The target is a putative secreted protein from Bilateria, possibly just one domain of it: MLPVMYAICLDLRLLATRCEAGAPGPLLEKAAECLMGCFRVCAADNRSADKDTKRLGMLLLVNQLFKVYFRINKLHLCKPLIRAIESSSFRDHFPLAQQITYKYFSFIYKIIN

The starting design is a 77-residue minibinder: MDKEIRKRVKELALELAEELEEIAKSGNPEKIDEVFEKLGQELLEILRKSKPDSEKRLKILSKFMEITEAILDKFLP

Predicted complex (target, then binder):
């Protein structure tokens, strides 16, 4: 489930970014809506301690949403995402590359705000 | 943007990217906070020296992000 979701979400963001390389527009906004929908599904999973839990997909989606929100200048929407990750009891279960990316964007967010 | 500030921003961005790549290769998550704490203070110093102007501050941050994001996309696109 998660590898397929990852591939689809990544392709969606990358294609929208390529189509709107000159200026952000409706495709990037639609990509953000789709990514947020996926995030909500992962975050709502009650199996938080299970290795099959969809909550393991949360950080990947937060990072994709960071990339879109920074591109379309909707940084205020990053705050709930940060709160969701910081309140998570399974922070150390995420892949290292995802942890690095999250720290980078949350670091920049804090400097701006 | 001042040429000196632009040079320092580029150097800091490259240093951050190098440190993050090393963490990813070594598999040591413990160094993540240390790297951001160290290089974060250097970035804040650059922003402080650029004089208080919200547009100049954003230009510095945009340049920093342009360089670092290009490198981060290589290992987490």
């Amino acid at each position: 489930m998660l590898p397929v979701m990852y591939a689809i979400c990544l392709d969606l963001r990358l294609l929208a970014t390529r189509c709107e390389a000159g200026a952000p527009g409706p495709l990037l906004e639609k990509a953000a809506e789709c990514l947020m929908g996926c995030f909500r599904v992962c975050a709502a999973d009650n199996r938080s301690a299970d290795k099959d839990t969809k909550r393991l997909g949360m950080l990947l989606l937060v990072n994709q949403l960071f990339k879109v929100y920074f591109r379309i200048n909707k940084l205020h929407l990053c705050k709930p995402l940060i709160r969701a990750i910081e309140s998570s009891s399974f922070r150390d279960h995420f892949p290292l590359a995802q942890q690095i990316t999250y720290k980078y964007f949350s670091f920049i967010y804090k400097i701006i705000n | 943007m001042d040429k000196e500030i632009r040079k320092r921003v580029k150097e800091l961005a490259l240093e951050l990217a190098e440190e993050l790549e090393e963490i990813a290769k070594s598999g040591n998550p413990e160094k993540i906070d240390e790297v951001f704490e160290k290089l974060g203070q250097e970035l804040l110093e650059i922003l402080r020296k650029s004089k208080p102007d919200s547009e100049k501050r954003l230009k510095i941050l945009s340049k920093f992000m342009e360089i670092t994001e290009a490198i981060l996309d290589k290992f987490l696109p």

The site is helical. The target offers nonpolar and aromatic side chains, including Leu96, Ile100, Tyr104, Phe107, Ile108 and Ile111, along with the charged Arg13, Lys67 and Lys103. The binder meets them with three helices and a short C-terminal loop.

All structures and binding changes here are computational predictions, not observations. Each variant is made from the best design so far, called the template, and compared with it. Mutations are always in the binder.

Q: In the binder, Leu43 packs on target Phe107 and Ile111, Leu47 grazes Ile111, and Pro77's backbone hydrogen-bonds to target Arg13, Gln64 and Lys67. Is L43A/L47M/P77F a help, a hindrance or neither?

A: A predicted hindrance. Met47 meets target Ile111, but Ala43 loses Phe107. Phe77 packs on target Lys67, Thr101 and Phe105 without the hydrogen bonds. The new packing apparently does not repay the losses.

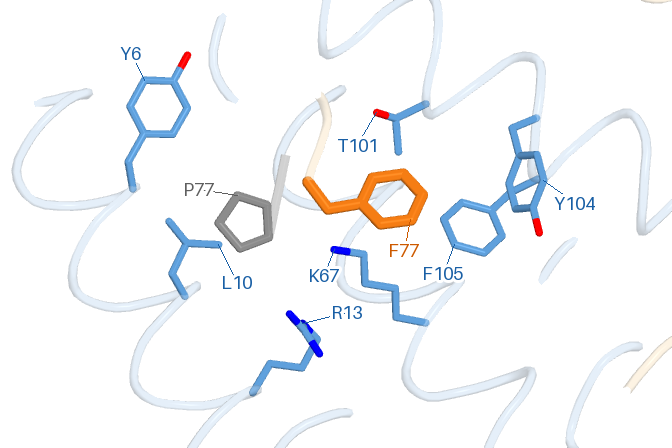
P77F beside target Arg13, Lys67 and Phe105, with the old side chain gray, the new one orange and target residues blue. Each close-up shows one of several predicted models, with close polar atoms joined by dashes; some don't hold up in repeat predictions, and the text doesn't count them.

Q: On binder helix 3, Met65 packs on target Phe70 and Ile108, Thr68 hydrogen-bonds to Tyr104, and Asp73 forms a salt bridge with Lys67. What is M65Y/T68G/D73Y likely to do to binding?

A: Likely diminish it, by prediction. Tyr65 trades target Ile108 for Tyr104 and Phe105, Gly68 hardly reaches Tyr104, and Tyr73 finds no lasting partner. Glycine removes the hydroxyl and may also loosen the helix.

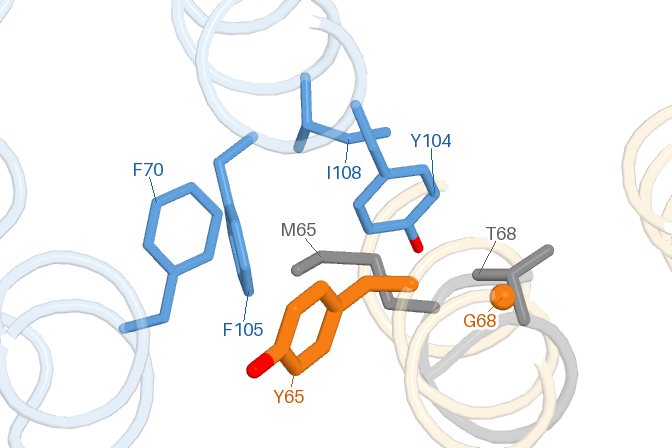
M65Y and T68G with target Phe70, Tyr104 and Ile108.

Q: The binder's Asp33 pairs with target Lys103, Leu47 grazes Ile111, and Leu76 touches Ala97 and Thr101, its backbone bonding to Lys67. Does D33E/L47D/L76V bind better or worse?

A: Worse; predicted binding drops. Glu33 keeps the salt bridge, but Val76 loses target Thr101 and Asp47 leaves Ile111. A charge probably suits that nonpolar neighborhood poorly.

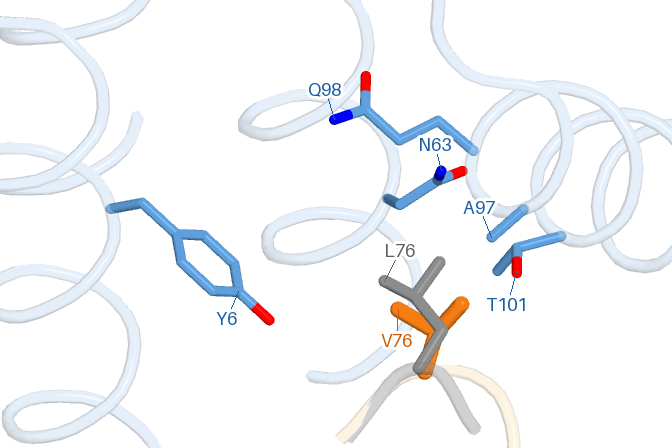
L76V near target Ala97 and Thr101.

Q: Leu20 on binder helix 1 rests on target Ile100, and Leu61 on helix 3 rests on Ile111. What is the verdict on L20N/L61A?

A: A large predicted hindrance. Asn20 loses contact, Ala61 shifts to target Ile112, and Thr68's hydrogen bond to target Tyr104 disappears. Removing two leucines plausibly unsettles both ends of the hydrophobic face.

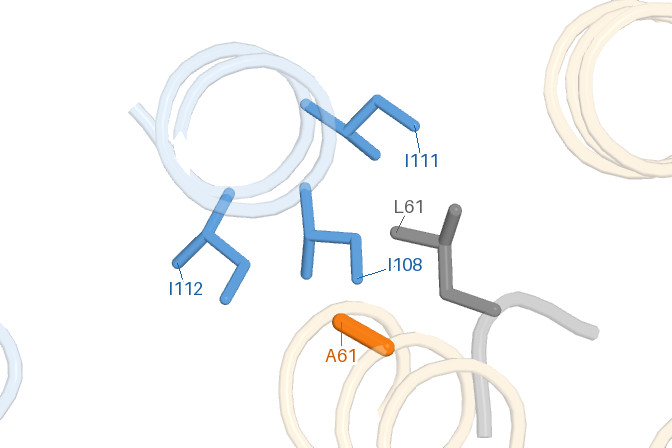
L61A with target Ile108, Ile111 and Ile112.

Q: The binder's Leu16 touches target Tyr104, while on helix 2 Phe36 spans Lys103, Tyr104 and Phe107, and Gly40 skims Phe107. What should L16Y/F36L/G40S do?

A: Binding is expected to diminish. Ser40 packs on target Phe107, but Tyr16 and Leu36 both lose Tyr104. Uncovering that ring may be the cost.

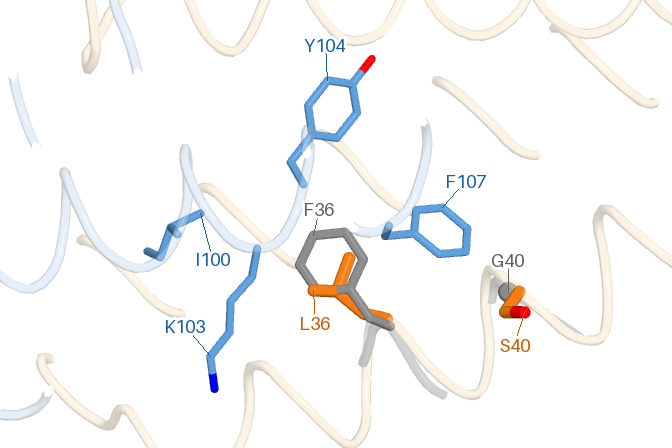
F36L and G40S facing target Lys103, Tyr104 and Phe107.

Q: The binder's Ile23 packs on target Leu96 and Ile100, and Phe36 on Lys103, Tyr104 and Phe107. Is I23L/F36Y better or worse than the template?

A: Neither; predicted binding is about the same, so the template stays. Tyr36 keeps the ring's contacts and hydrogen-bonds to the backbone of target Ile100, while Leu23 draws back. Gain and loss may cancel.

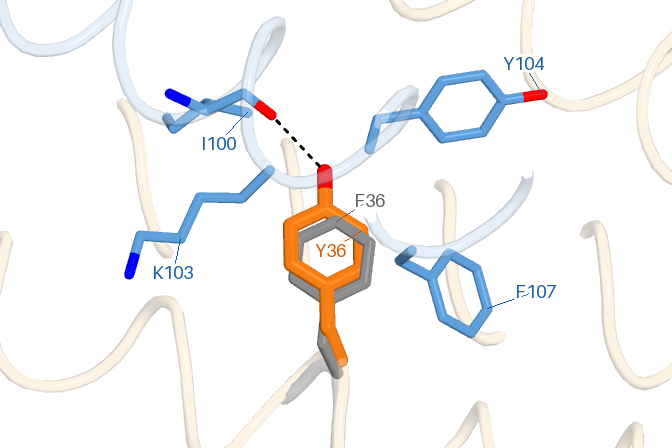
F36Y with target Ile100, Lys103, Tyr104 and Phe107.

Q: Pro29 on binder helix 2 brushes target Leu96 and Gln99, and Phe75 on helix 3 has no regular partner. Does P29M/F75I help or hinder?

A: Neither, really, in the prediction. Met29 packs on target Leu96 and Ile100, and Ile75 stays unengaged. The binder's loop loses backbone hydrogen bonds to target Arg13 and Lys67, perhaps offsetting the added packing.

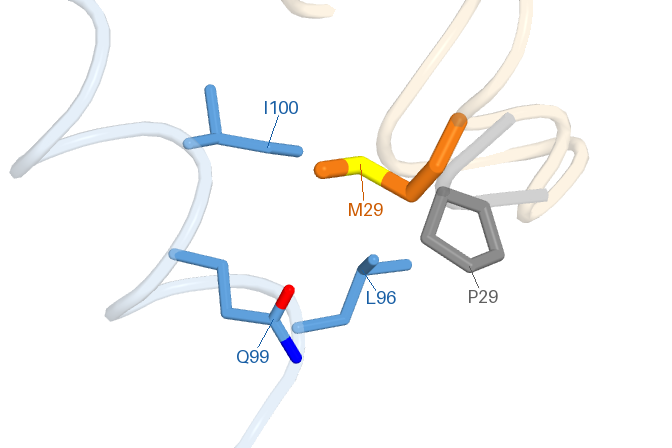
P29M beside target Leu96, Gln99 and Ile100.

Q: The binder's Gly40 skims target Phe107, and Met65 lies against Phe70 and Ile108. What is G40V/M65F likely to do?

A: Diminish binding, the model predicts. Val40 packs on target Phe107 and Phe65 adds Tyr104 and Phe105, yet Glu69 stops packing on target Tyr104 and Pro77 loses target Arg13. The extra bulk may displace neighboring contacts.

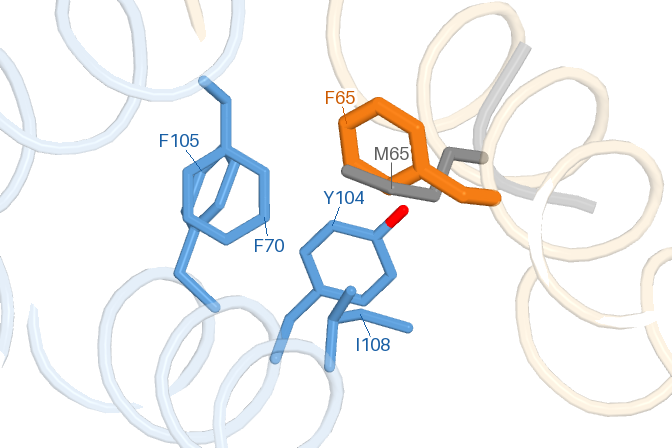
M65F among target Phe70, Tyr104, Phe105 and Ile108.

Q: On binder helix 3, Glu69 packs on target Tyr104 and Asp73 pairs with Lys67. Does E69Q/D73A bind better or worse?

A: Better; predicted binding improves, and this variant becomes the template. Gln69 still packs on target Tyr104, while Ala73 gives up the salt bridge. The contacts do not explain the gain. A neutral amide may be easier to bury than an acid, and alanine favors helices, but neither mutation is tested alone.

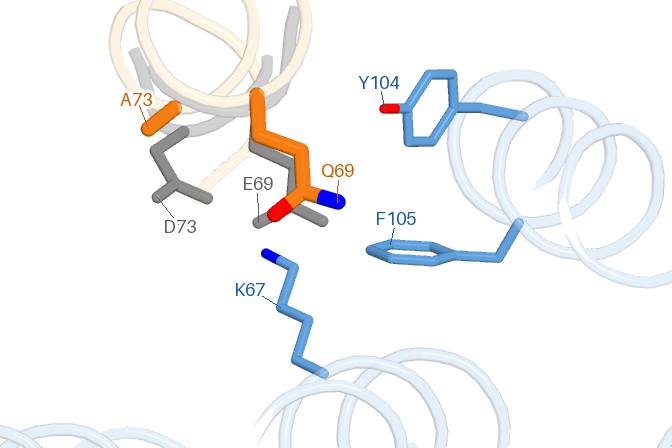
E69Q and D73A near target Lys67, Tyr104 and Phe105.

Q: The binder's Phe36 covers target Lys103, Tyr104 and Phe107, and Phe64 on helix 3 covers Phe107 and Ile108. Is F36L/F64E a help or a hindrance?

A: A severe predicted hindrance. The model cannot place the binder reliably, so new contacts are unknown. Two rings are gone, and burying glutamate against hydrophobic residues is probably costly.

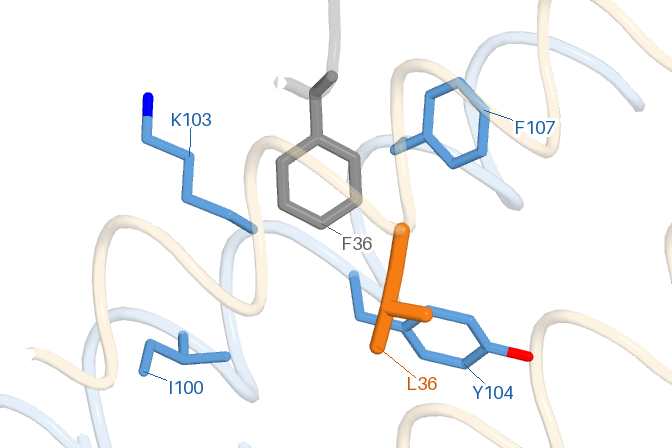
F36L overlaid on the template's pose, near target Tyr104 and Phe107.

Q: The binder's Leu61 touches target Ile111, and Leu76 touches Ala97 and Ile100 while bonding to Lys67 through its backbone. What should L61I/L76M do?

A: Likely nothing, by prediction. Ile61 adds target Ile112. Met76 keeps the backbone bond and moves to target Leu60, Asn63, Gln98 and Thr101. These similarly sized hydrophobic residues seem to be adequate substitutes.

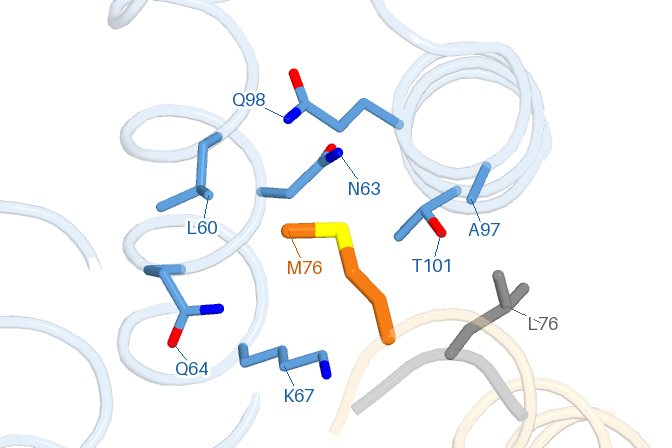
L76M with target Leu60, Asn63, Gln98 and Thr101.

Q: The binder's Ile23 sits on target Ile100, and Phe36 on Lys103, Tyr104 and Phe107. Is I23T/F36M better or worse?

A: Neither; computed binding holds about level. Thr23 keeps target Ile100, and Met36 keeps Tyr104 and Phe107 but loses Lys103. Flexible methionine may replace much of the ring's packing.

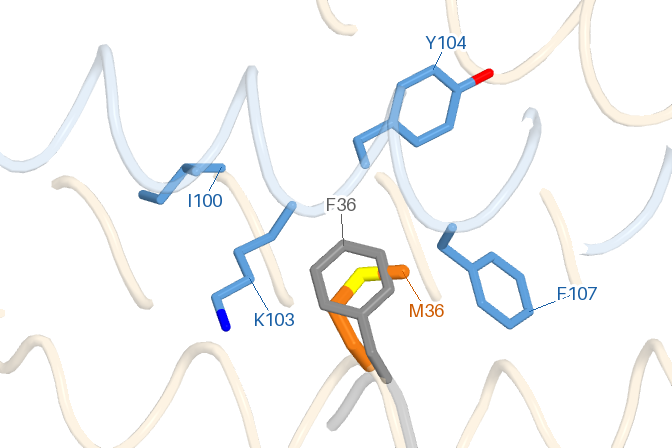
F36M facing target Lys103, Tyr104 and Phe107.

Q: The binder's Leu20 contacts target Ile100, Asp33 pairs with Lys103, and Leu43 contacts Phe107 and Ile111. What is the verdict on L20N/D33N/L43F?

A: A major predicted hindrance, with no dependable docking. Asn20 again puts a polar group in a hydrophobic spot, though the lost charge or a crowded Phe43 could share the blame.

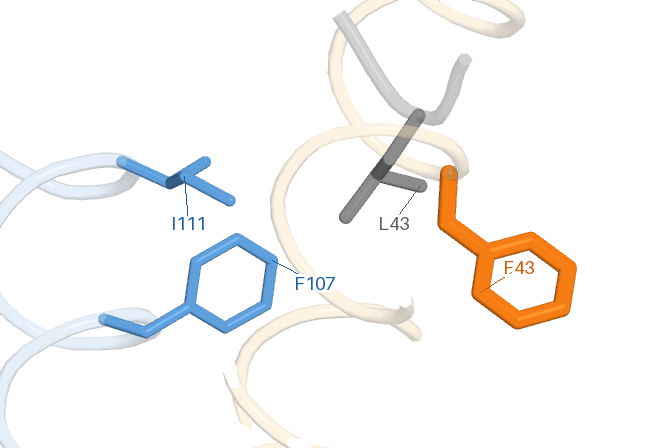
L43F laid onto the template's pose, beside target Phe107 and Ile111.

Q: On binder helix 2, Phe36 spans target Lys103, Tyr104 and Phe107, with Gly40 a turn away skimming Phe107. What is F36L/G40Y likely to do?

A: Diminish predicted binding. Tyr40 reaches target Phe107 and Ile111, but Leu36 again misses Tyr104, and Leu43 loses target Phe107. A ring at position 40 apparently cannot replace the one at 36.

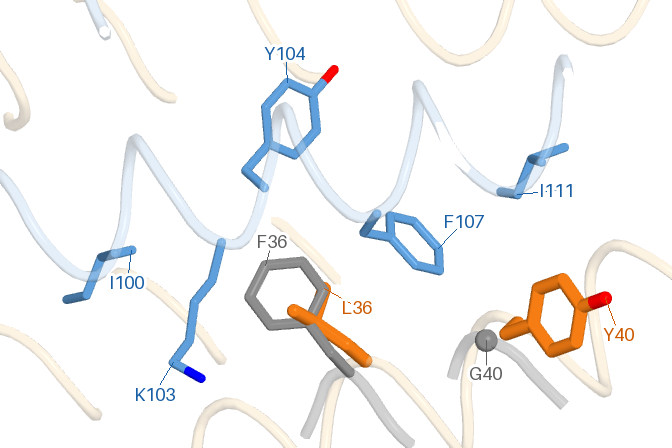
F36L and G40Y with target Tyr104, Phe107 and Ile111.

Q: The binder's Phe36 packs on target Lys103, Tyr104 and Phe107, Leu43 on Phe107 and Ile111, and Gln69 on Tyr104. Does F36M/L43R/Q69H bind better or worse?

A: Far worse in the prediction, which yields no trustworthy complex. Met36 is tolerated alongside Thr23, so suspicion falls mainly on the charged Arg43 in a nonpolar patch, although His69 may contribute.

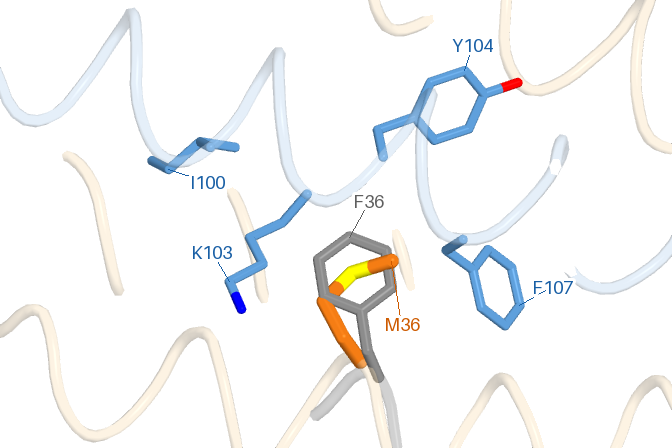
F36M superimposed on the template's pose, near target Tyr104 and Phe107.

Q: The binder's Asp33 pairs with target Lys103, Leu72 packs on Tyr104, and Pro77's backbone bonds to Arg13 and Lys67. Does D33N/L72V/P77E help or hinder?

A: It is predicted to hinder. Asn33 hydrogen-bonds to target Lys103 and Val72 keeps Tyr104, but Glu77 makes only glancing contacts. Proline's rigidity may help position the chain's end.

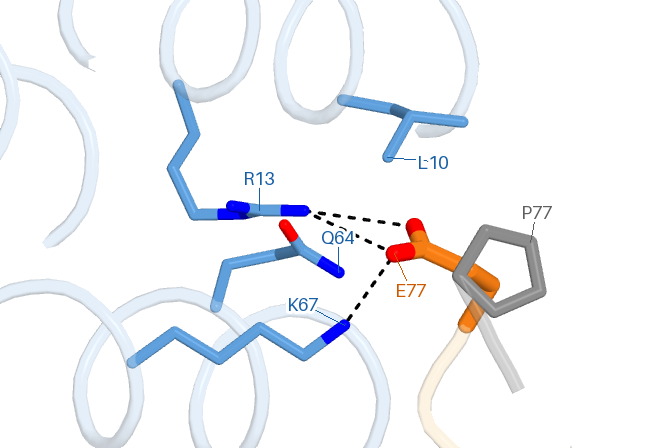
P77E near target Arg13, Gln64 and Lys67.

Q: The binder's Leu20 touches target Ile100, Phe36 touches Lys103, Tyr104 and Phe107, and Phe64 touches Phe107 and Ile108. What should L20R/F36G/F64L do?

A: Sharply diminish predicted binding, leaving no credible placement. Losing both rings and adding a charge probably dismantles the hydrophobic face.

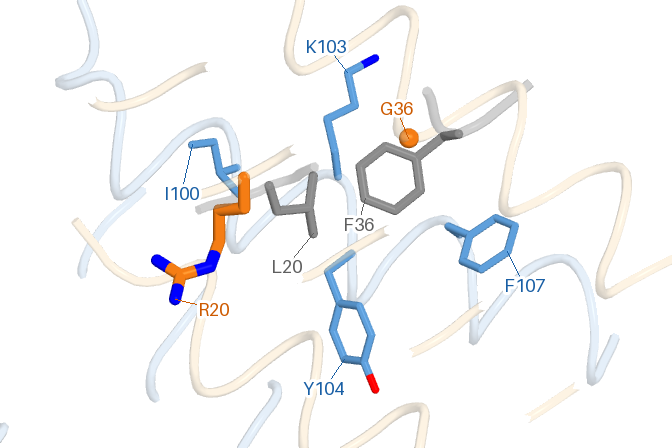
F36G and L20R overlaid on the template's pose, with target Ile100, Tyr104 and Phe107.

Q: Ala24 on binder helix 1 brushes target Leu96 and Ile100, Leu44 on helix 2 brushes Ile111, and Phe75 has no regular partner. Is A24Y/L44K/F75I better or worse?

A: Better; predicted binding improves, making this the template. Tyr24 packs on target Leu96, Ala97 and Ile100, Ile75 meets Ala97, and Lys44 stays peripheral. Covering that nonpolar patch is a plausible reason, though no mutation is isolated.

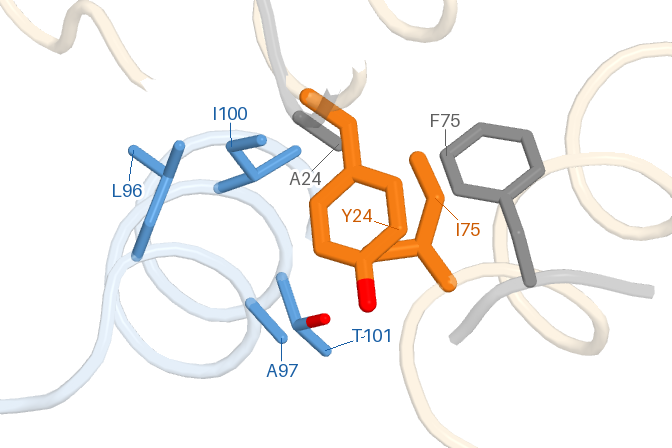
A24Y and F75I against target Leu96, Ala97 and Ile100.

Q: The binder's Pro29 grazes target Leu96 and Gln99, while Leu76 packs on Asn63, Ala97, Gln98 and Thr101 and bonds to Lys67. Is P29A/L76M a help or a hindrance?

A: Neither, really, as modelled. Ala29 stays marginal, and Met76 keeps the backbone bond while packing on target Thr101 and Tyr104. The loop again seems to accommodate methionine.

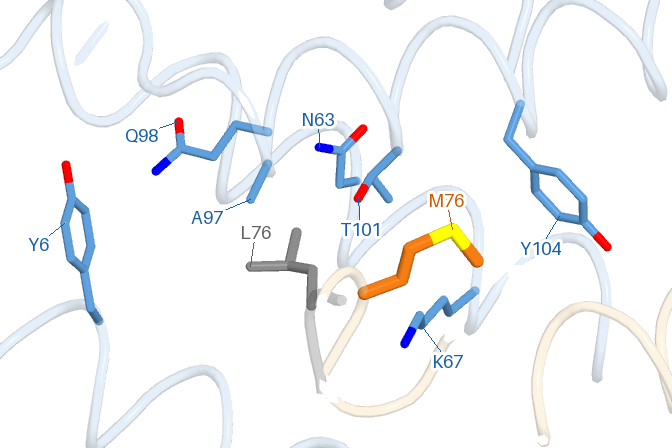
L76M near target Lys67, Thr101 and Tyr104.

The best design carries A24Y/L44K/E69Q/D73A/F75I, has a confidently modelled interface, and is predicted to bind better than the start: MDKEIRKRVKELALELAEELEEIYKSGNPEKIDEVFEKLGQELKEILRKSKPDSEKRLKILSKFMEITQAILAKILP

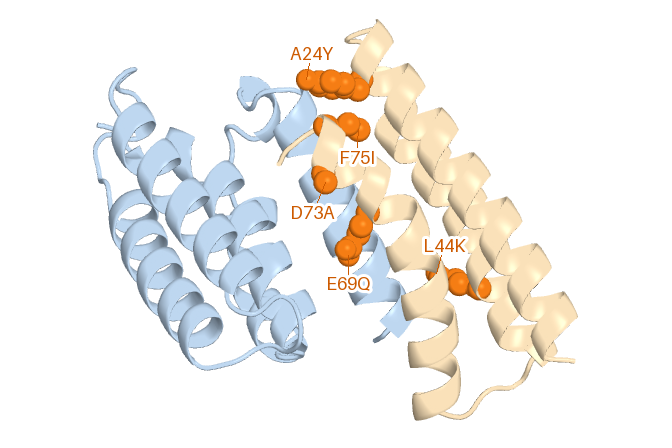
The whole final complex, target pale blue and binder pale orange, with side chains that differ from the start as orange spheres.

The predictions favor a continuous hydrophobic face along the target's Leu96 to Ile111 stretch, though mutations always come in groups, so single preferences are inferences. The binder's Leu20 covers target Ile100, Phe36 and Phe64 meet target Phe107, and Leu43 and Leu61 cover target Ile111. Position 36 appears to need a side chain that reaches target Tyr104, as phenylalanine, tyrosine and methionine can. The binder's Leu16, Thr68 and Leu72 also surround that ring.

Around this center, the predictions favor binder Tyr24 and Ile75 near target Ala97, and neutral Gln69 with Ala73. They support keeping Asp33 opposite target Lys103, leucine or methionine at 76, and proline at 77. They disfavor variants with polar or charged residues at binder positions 20, 43 or 64, leucine or glycine at 36, a ring at 65, or anything tried in place of Gly40.